Side-chain edits in a minibinder against Hcp1

The target is an Hcp1 family type VI secretion system effector from Rhodospirillales.

Target sequence: MAIYLKYASIKGDVTAEGFKDYIQLSSFQFGLGRGVASPLGSAADREASHPSLSEITVTKEYDVASSDLLKESLSGDGTAKANFAFTRTKSGGTGAEKYLEIKLEDVIISGYSMSSGGDRPAESISMNYVKIEFGNIPMKPDGTPDTSVKVSYDLAKMKMG

Starting binder sequence: SSLREFQRALIRLMARIFGASGVTDDDIDRILDVNGQAQFQADDESLRFYVYEVDPDDPRRRRVLLAWEMPDDQ

A model of the two together, with the target as the first chain:
């Protein structure tokens, strides 16, 4: 399985068909629940007993996108879009199929850290966003995409889409 | 609320992705009513979705209400 990220116009080194220039991630984490408060929102702190959405946290190894992502973390204006593609190996064949897509709008990189210790660097990146969309892309028995199912939420409008 | 409706729809979507049949709307509402928290985690080896309850008397205690993982090697 592989996780690919397209962040604004920043180019990575992925060469997989359909994902050229994407950024390869090592991990992805997202949560929701009560008591998960955004440190940037004072209104969210007052509503800590209400359901909330966490920032997204990803990890990656140092690559060609790292300098641009770090620059974005320092100078980003909150208009970026991010698209995460979750892929698996096709059953009985070669290549990869996307089964889940997560799209973020109005993204700010809220944290950027690099671990050191003599091994190759690993990076941890957290992202704040205004809108999040989950899309499931099922496959028909003949291997073509079926109708996708999408679920989205806009934090600023407090509306499901 | 609109956020609660999103949470329901997201849990249903995760059930589809993990191939978890038999999860009813009542099951989902029960999870959300007991202050359930959900996490989605993915890496190059697996996907995980789990829901847990935080003990209202001890927020360091957590009880897993449901856990799904792919690839499933059960």
């Amino acid at each position: 399985m592989a996780i690919y990220l397209k962040y604004a116009s920043i180019k990575g080194d992925v060469t997989a068909e359909g994902f050229k220039d994407y950024i390869q991630l090592s991990s992805f984490q997202f949560g929701l629940g009560r008591g998960v408060a955004s440190p940037l929102g004072s209104a969210a702190d007052r509503e800590a007993s209400h359901p909330s959405l966490s920032e997204i946290t990803v990890t990656k190894e140092y690559d060609v996108a790292s300098s641009d992502l770090l620059k974005e973390s320092l100078s980003g204006d909150g208009t970026a879009k991010a698209n995460f593609a979750f892929t698996r190996t096709k059953s009985g064949g070669t290549g990869a199929e996307k089964y889940l897509e997560i799209k973020l709008e109005d993204v700010i990189i809220s944290g950027y850290s690099m671990s050191s210790g003599g091994d190759r660097p690993a990076e941890s990146i957290s992202m704040n966003y205004v809108k999040i969309e989950f899309g499931n892309i099922p496959m028909k028995p003949d291997g073509t995409p079926d109708t996708s199912v999408k679920v989205s939420y806009d934090l600023a409008k407090m509306k499901m889409g | 609320s609109s956020l609660r409706e999103f949470q329901r729809a997201l849990i249903r979507l995760m059930a589809r992705i993990f191939g978890a049949s038999g999860v009813t709307d009542d099951d989902i509402d029960r999870i959300l009513d007991v202050n359930g928290q959900a996490q989605f985690q993915a890496d190059d080896e697996s996907l995980r979705f789990y829901v847990y309850e935080v003990d209202p008397d001890d927020p360091r205690r957590r009880r897993v209400l449901l856990a799904w993982e792919m690839p499933d090697d059960q």

All structures and binding effects here are model predictions, and experiments might show otherwise.

Round 1 makes the edit D44W in a binder loop, where D44 forms a backbone hydrogen bond with target M1. Against the target, the variant shows essentially no change in predicted affinity, so the starting design remains the incumbent, the best design so far. W44 only grazes target M1 and S26, while binder D33 gains a backbone hydrogen bond to target R34. The large ring apparently finds no pocket.

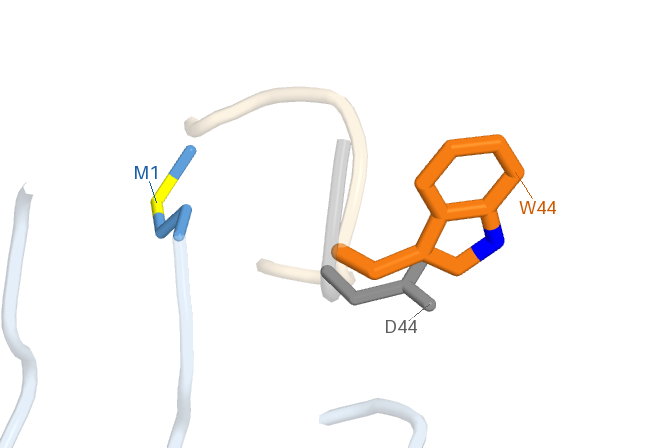
D44W beside target M1, with the old side chain gray, the new one orange and the target blue. These views use one predicted model apiece and draw its polar contacts as dashes; the text follows the consensus of the predictions, so the two can differ.

Round 2 combines F6N, M14D and D44I. In the binder's first helix, F6 lies against target L53, F134, V151, S152, Y153 and M160, and M14 meets target F134; loop residue D44 bonds to target M1. The variant is predicted to engage the target far less strongly than the incumbent. No reliable bound arrangement emerges. Polar groups facing a hydrophobic surface are a likely cause, since they shed water without gaining partners, but no edit is isolated.

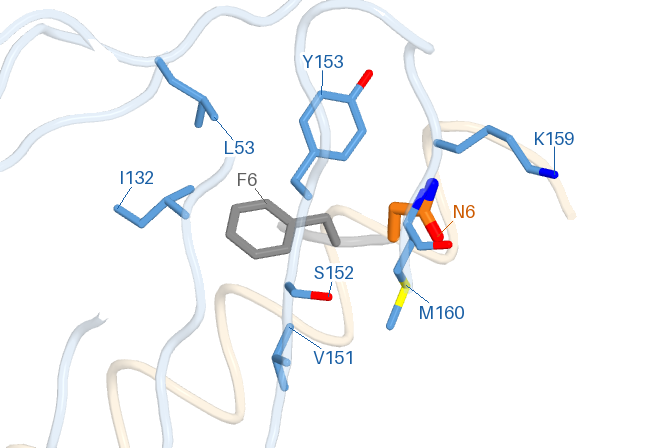
F6N, laid onto the incumbent's pose, near target L53, V151, Y153 and M160.

Round 3 tries D73N, at a loop residue with no lasting target contact. Judged against the incumbent, it confers no real change in modelled binding. N73 also stays free, so the charge probably matters little here.

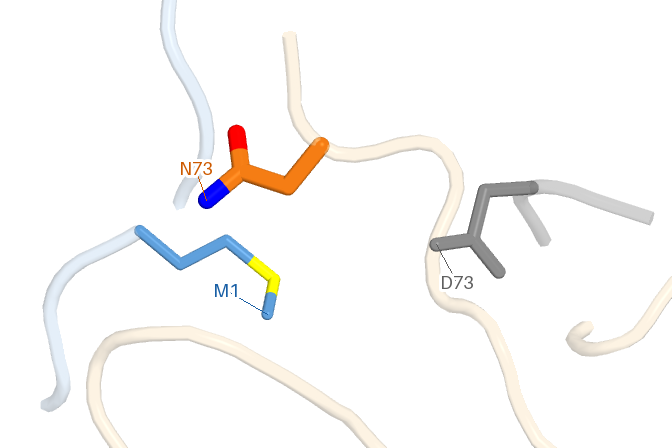
D73N and target M1, with the old binder laid onto the new pose.

Round 4 edits the helix with E5I, L10Y and M14S. E5 brushes target M160, while L10 and M14 rest on target F134. In this mutant, predicted binding is greatly diminished. The binder cannot be placed with confidence. Tyrosine may crowd the interface, and serine may leave target F134 poorly covered.

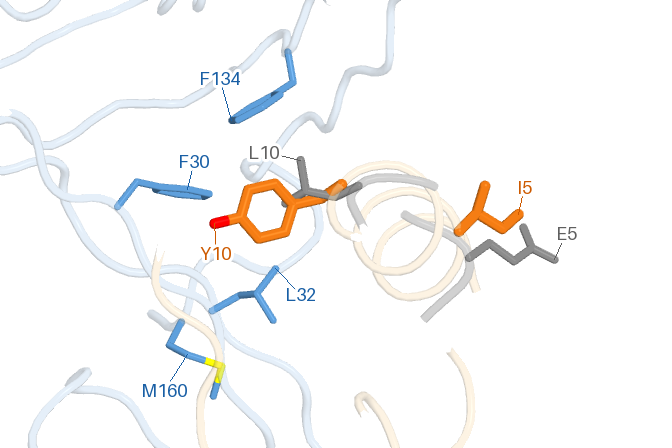
L10Y and E5I with target F30, L32, F134 and M160.

Round 5 brings E5Y, Q7I and Q39L. E5 skims target M160, Q7 contacts target L32 and P51, and Q39, in the binder's first strand, lightly meets target Q29, F30 and G31. Computed binding holds roughly steady versus the incumbent. Y5 makes no stable contact, I7 keeps the same partners, and L39 leans on target Q29. Hydrogen bonds appear to target R34 and Q29 but one to target M160 is lost, so small effects may cancel.

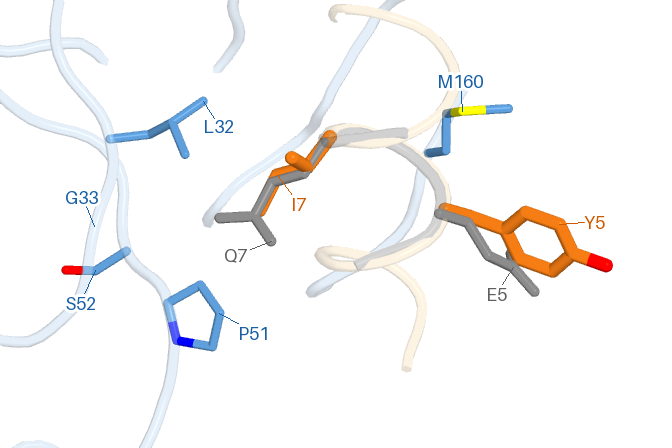
Q7I and E5Y with target L32, P51 and M160.

Round 6 tests Q7R, A38E and A42R. Q7 touches target L32 and P51. A38 and A42 pair through their backbones with target L32 and F28, and lie against target L32 and F86, respectively. The prediction is little change in affinity. R7 approaches the like charge of target R34, and E38 gives up its packing, while R42 adds contact with target I3 and a hydrogen bond to target M1. Both backbone pairings survive, which may explain the tolerance.

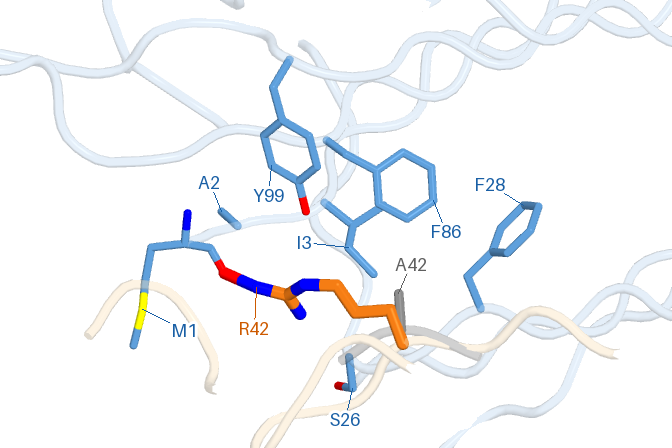
A42R among target M1, I3, F28 and F86.

Round 7 makes Q7D, R16L and L47Y. Q7 sits against target L32 and P51, R16 against target V149, and L47, in the second strand, against target Y99. This variant is expected to engage the target much more weakly than the incumbent. With no dependable complex to inspect, a charge beside target L32 and excess bulk beside target Y99 are only candidate causes.

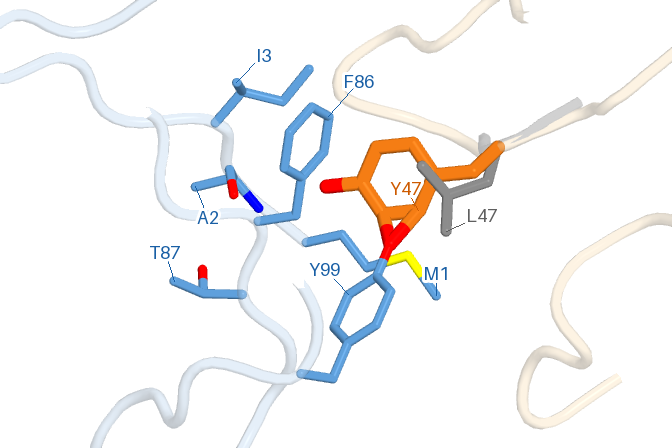
L47Y near target M1, I3, F86 and Y99.

Round 8 pairs L3H with R16L. L3 contacts target P51, L53 and Y153, and R16 contacts target V149. Relative to the incumbent, the pair confers no appreciable change in predicted binding. H3 reaches target S49, H50, P51 and Y153, while L16 only skims target N136 and V149. R16L alone is therefore unlikely to explain round 7.

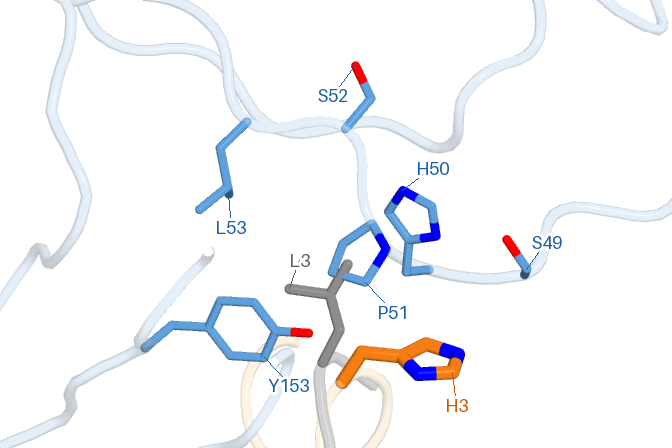
L3H with target S49, H50, P51 and Y153.

Round 9 introduces L10S, D43E and E45I. L10 rests on target F134, D43 on target S27, and E45 grazes target M1. The mutant's modelled binding is sharply diminished, and its placement becomes uncertain. As in round 4, losing the leucine beside target F134 is a plausible cause, though other edits accompany it both times.

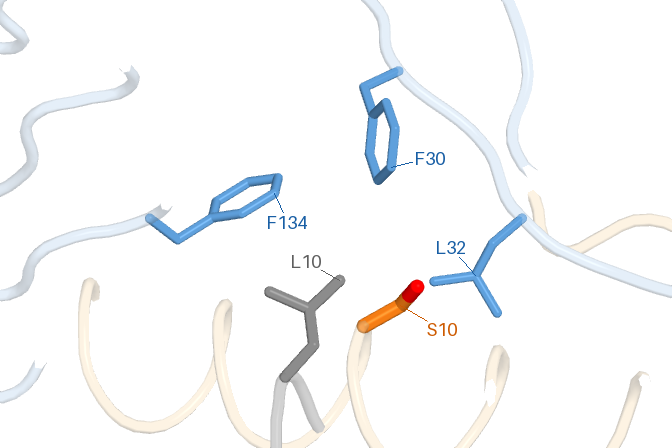
L10S, laid onto the incumbent's pose, near target F30, L32 and F134.

Round 10 combines A9M and A38L. A9 touches target V151, and A38 both touches and hydrogen bonds to target L32. Predicted binding improves over the incumbent, and both edits are carried forward. M9 spans target V151 and M160, and L38 keeps its predecessor's interactions. Binder L3 and F6 leave target L53 and pick up target R34 and L32, respectively. The larger nonpolar side chains probably bury more surface, but their shares cannot be separated.

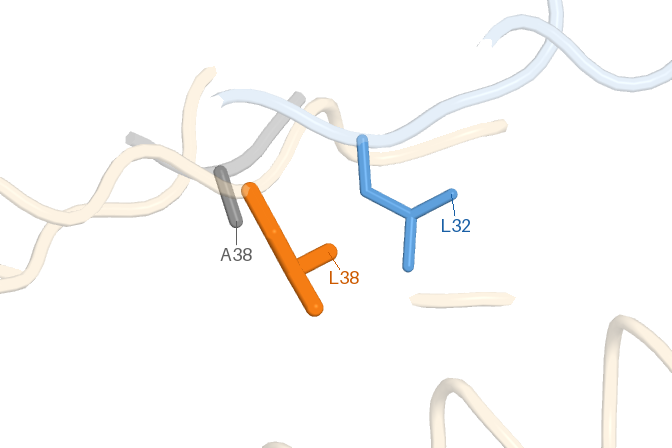
A38L beside target L32.

Round 11 tries N35D in a loop, where N35 lies along target R34 and hydrogen bonds to its backbone. The variant shows about the same computed affinity as the incumbent. D35 trades that bond for a salt bridge with the same arginine. Exposed salt bridges often yield little because water competes for both charges, and that may apply here.

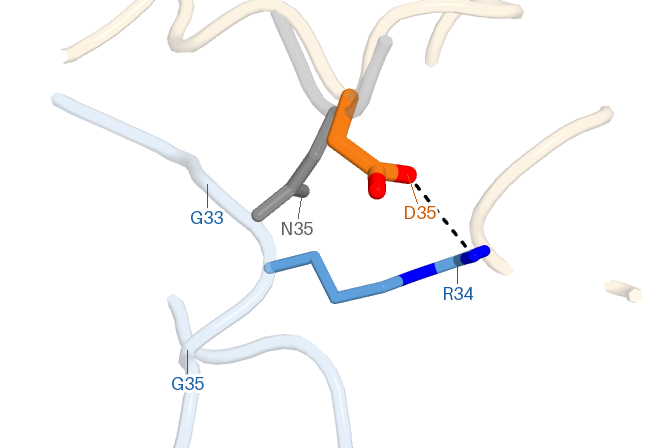
N35D with target G33, R34 and G35.

Round 12 makes L13M and M14Q. Both old residues contact target F134, and L13 also meets target N136. The variant is predicted to engage the target less strongly than the incumbent. M13 extends to target V149, K150 and V151, but Q14 nearly loses target F134. Like rounds 2 and 4, this suggests that position 14 should stay nonpolar, although L13M may contribute.

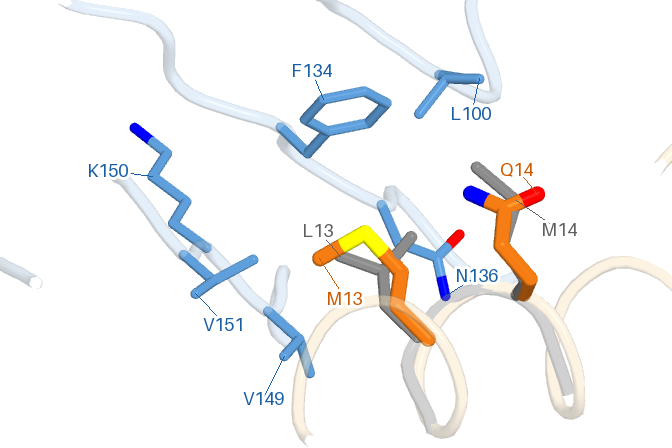
L13M and M14Q with target F134, N136, V149 and V151.

Round 13 reverses a charge with D72K. Loop residue D72 touches target M1 and hydrogen bonds to its backbone. Judged against the incumbent, the edit leaves expected binding much the same. K72 loses the bond and only brushes target M1, so that interaction seems dispensable.

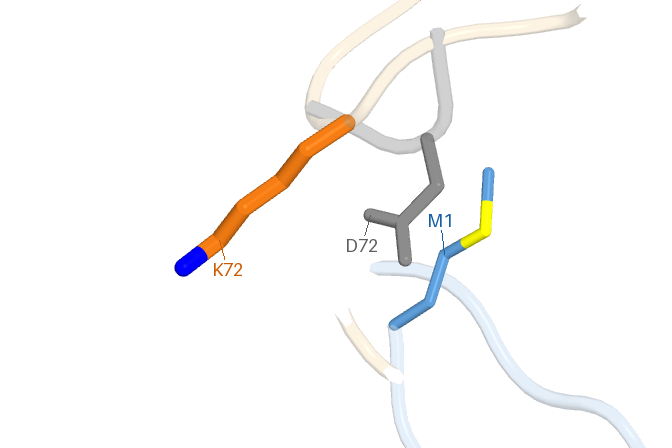
D72K beside target M1.

Round 14 tests L47A, where L47 lies against target M1 and Y99. The mutant's predicted binding is enhanced, and it becomes the incumbent. A47 retains target Y99, and binder M70 now settles against target R88 and Y99. This edit stands alone, so the credit is clear. A smaller side chain may let the binder's sheet sit closer, which would also fit the loss that accompanies tyrosine in round 7.

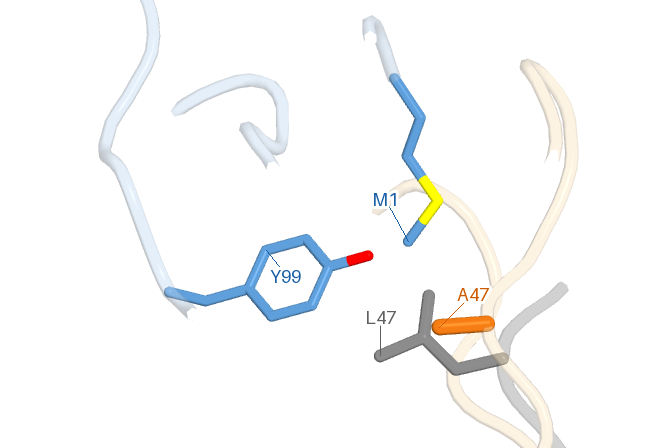
L47A with target M1 and Y99.

Round 15 brings M9A, D43N and D44E. M9 contacts target V151, D43 contacts target S27, and D44 now only grazes target M1 and S26. Modelled binding improves over the incumbent, and all three edits are kept. A9 and N43 hold the same partners, while E44 pairs with the backbone of target M1, hydrogen bonds to target Q24 and rests on target S26. Glutamate's longer reach is a plausible contributor, though it is not isolated. Methionine at position 9 appears unnecessary.

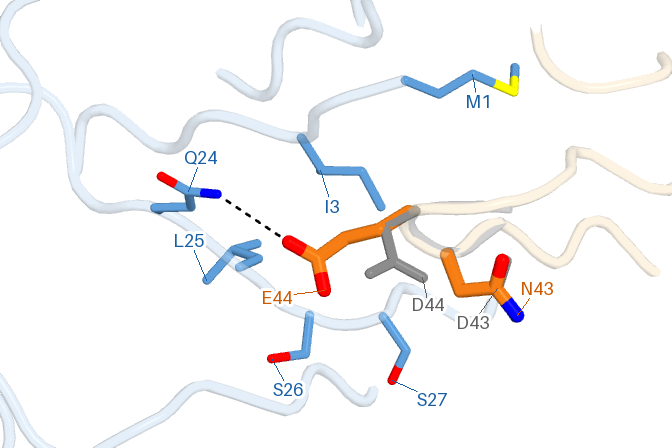
D43N and D44E with target M1, Q24, S26 and S27.

Round 16 combines L10Q, Q37Y and D72M. L10 touches target F134, Q37 touches target G33 and bonds to the backbone of target R34, and D72 now has no stable partner. The prediction is a large loss in affinity. Q10 and Y37 stay against target F134 and G33, and M72 reaches target M1. However, binder positions 35 and 37 lose their hydrogen bonds to target R34, and L38 slips off target L32. Both a buried polar group at position 10 and a loosened strand end could be responsible.

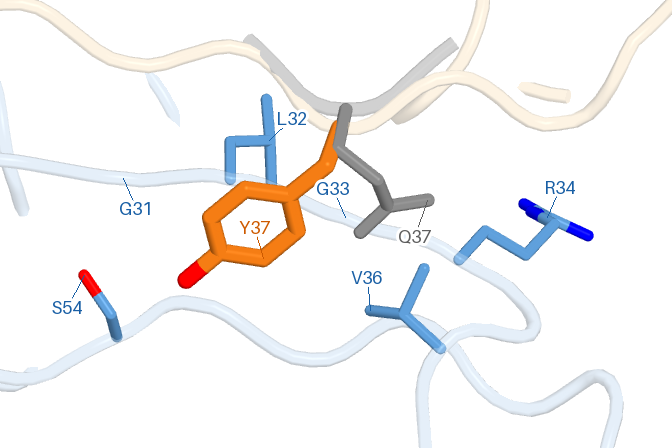
Q37Y near target L32, G33, R34 and V36.

Round 17 edits the first strand with A42W and N43L. A42 pairs with target F28 and touches target F86, while N43 lies on target S27. In the model, this variant engages the target less strongly than the incumbent. W42 adds target M1, A2, I3 and S26, but L43 makes only glancing contact, and binder F40 and L13 lose target I102 and V151, respectively. The rigid ring may wedge the surfaces apart where the flexible arginine of round 6 could adapt, or the loss of asparagine may matter.

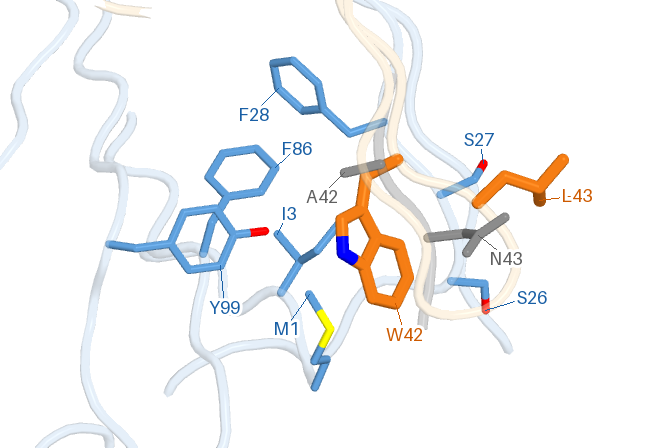
A42W and N43L with target I3, S26, S27, F28 and F86.

Round 18 tries P71L and D73I. P71 skims target M1, and D73 now contacts target T89 and bonds to its backbone. Compared with the incumbent, the edits confer no clear change in predicted binding. L71 remains marginal and I73 loses target T89, suggesting that the binder's tail contributes little.

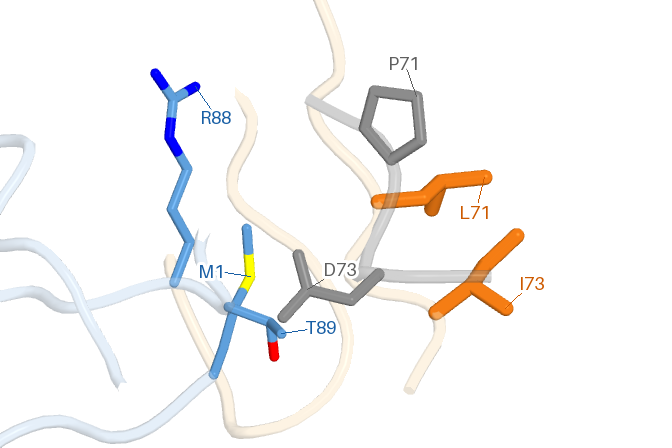
D73I and P71L with target M1, R88 and T89.

Round 19 makes S2T, P56A and D73P. S2 brushes target Y153 and M158, P56 has no lasting contact, and D73 bonds to target T89. The mutant's computed binding is roughly preserved, and the incumbent stays. T2 lies against target Y153, M158, K159 and M160, while P73 lets go of the target. These changes at the chain ends may be minor or may offset each other.

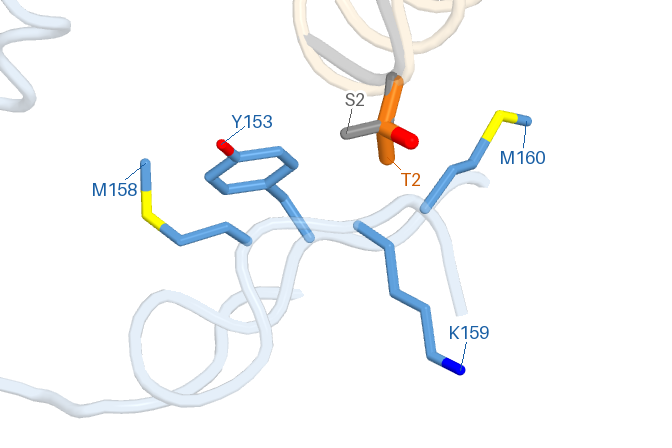
S2T with target Y153, M158, K159 and M160.

The best design overall is the variant from round 15. It differs from the start by A38L, D43N, D44E and L47A, and is predicted to bind far better.

Final binder sequence: SSLREFQRALIRLMARIFGASGVTDDDIDRILDVNGQLQFQANEESARFYVYEVDPDDPRRRRVLLAWEMPDDQ

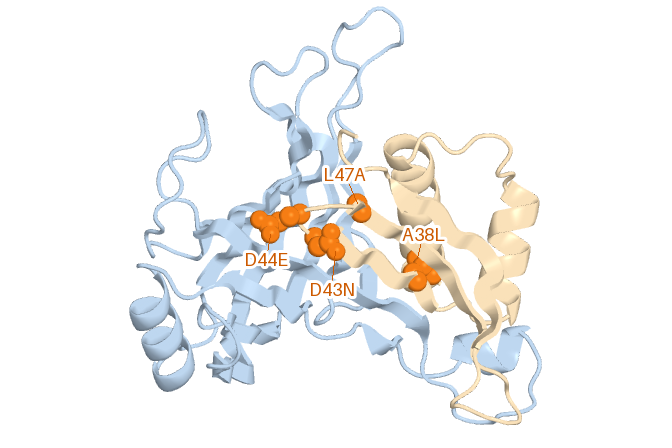
The final complex, with the target pale blue, the binder pale orange and side chains that differ from the start as orange spheres.

The predictions favor a binder that lays a hydrophobic helix face over the target's sheet. Binder F6, L10, L13 and M14 surround target F134, and I17 reaches target Y99 and L100. Keep an aromatic residue at position 6 and medium-sized nonpolar ones at 10, 13 and 14, while alanine suffices at 9. Every variant with a more polar residue at 6, 10 or 14 loses predicted affinity, though always alongside other edits.

They also favor a binder strand whose positions 38, 40 and 42 pair with the backbone of target L32, F30 and F28. The preferred combination is leucine at 38, phenylalanine at 40 and alanine at 42, with polar residues at either end: N35 and Q37 toward target R34, and N43 and E44 toward target S27 and Q24. Position 47, facing target Y99, does best small, the only gain traced to a single edit. Bulky aromatics at 37, 42 and 47 appear only in variants with weaker predicted binding and are best avoided, while edits near the chain ends offer little.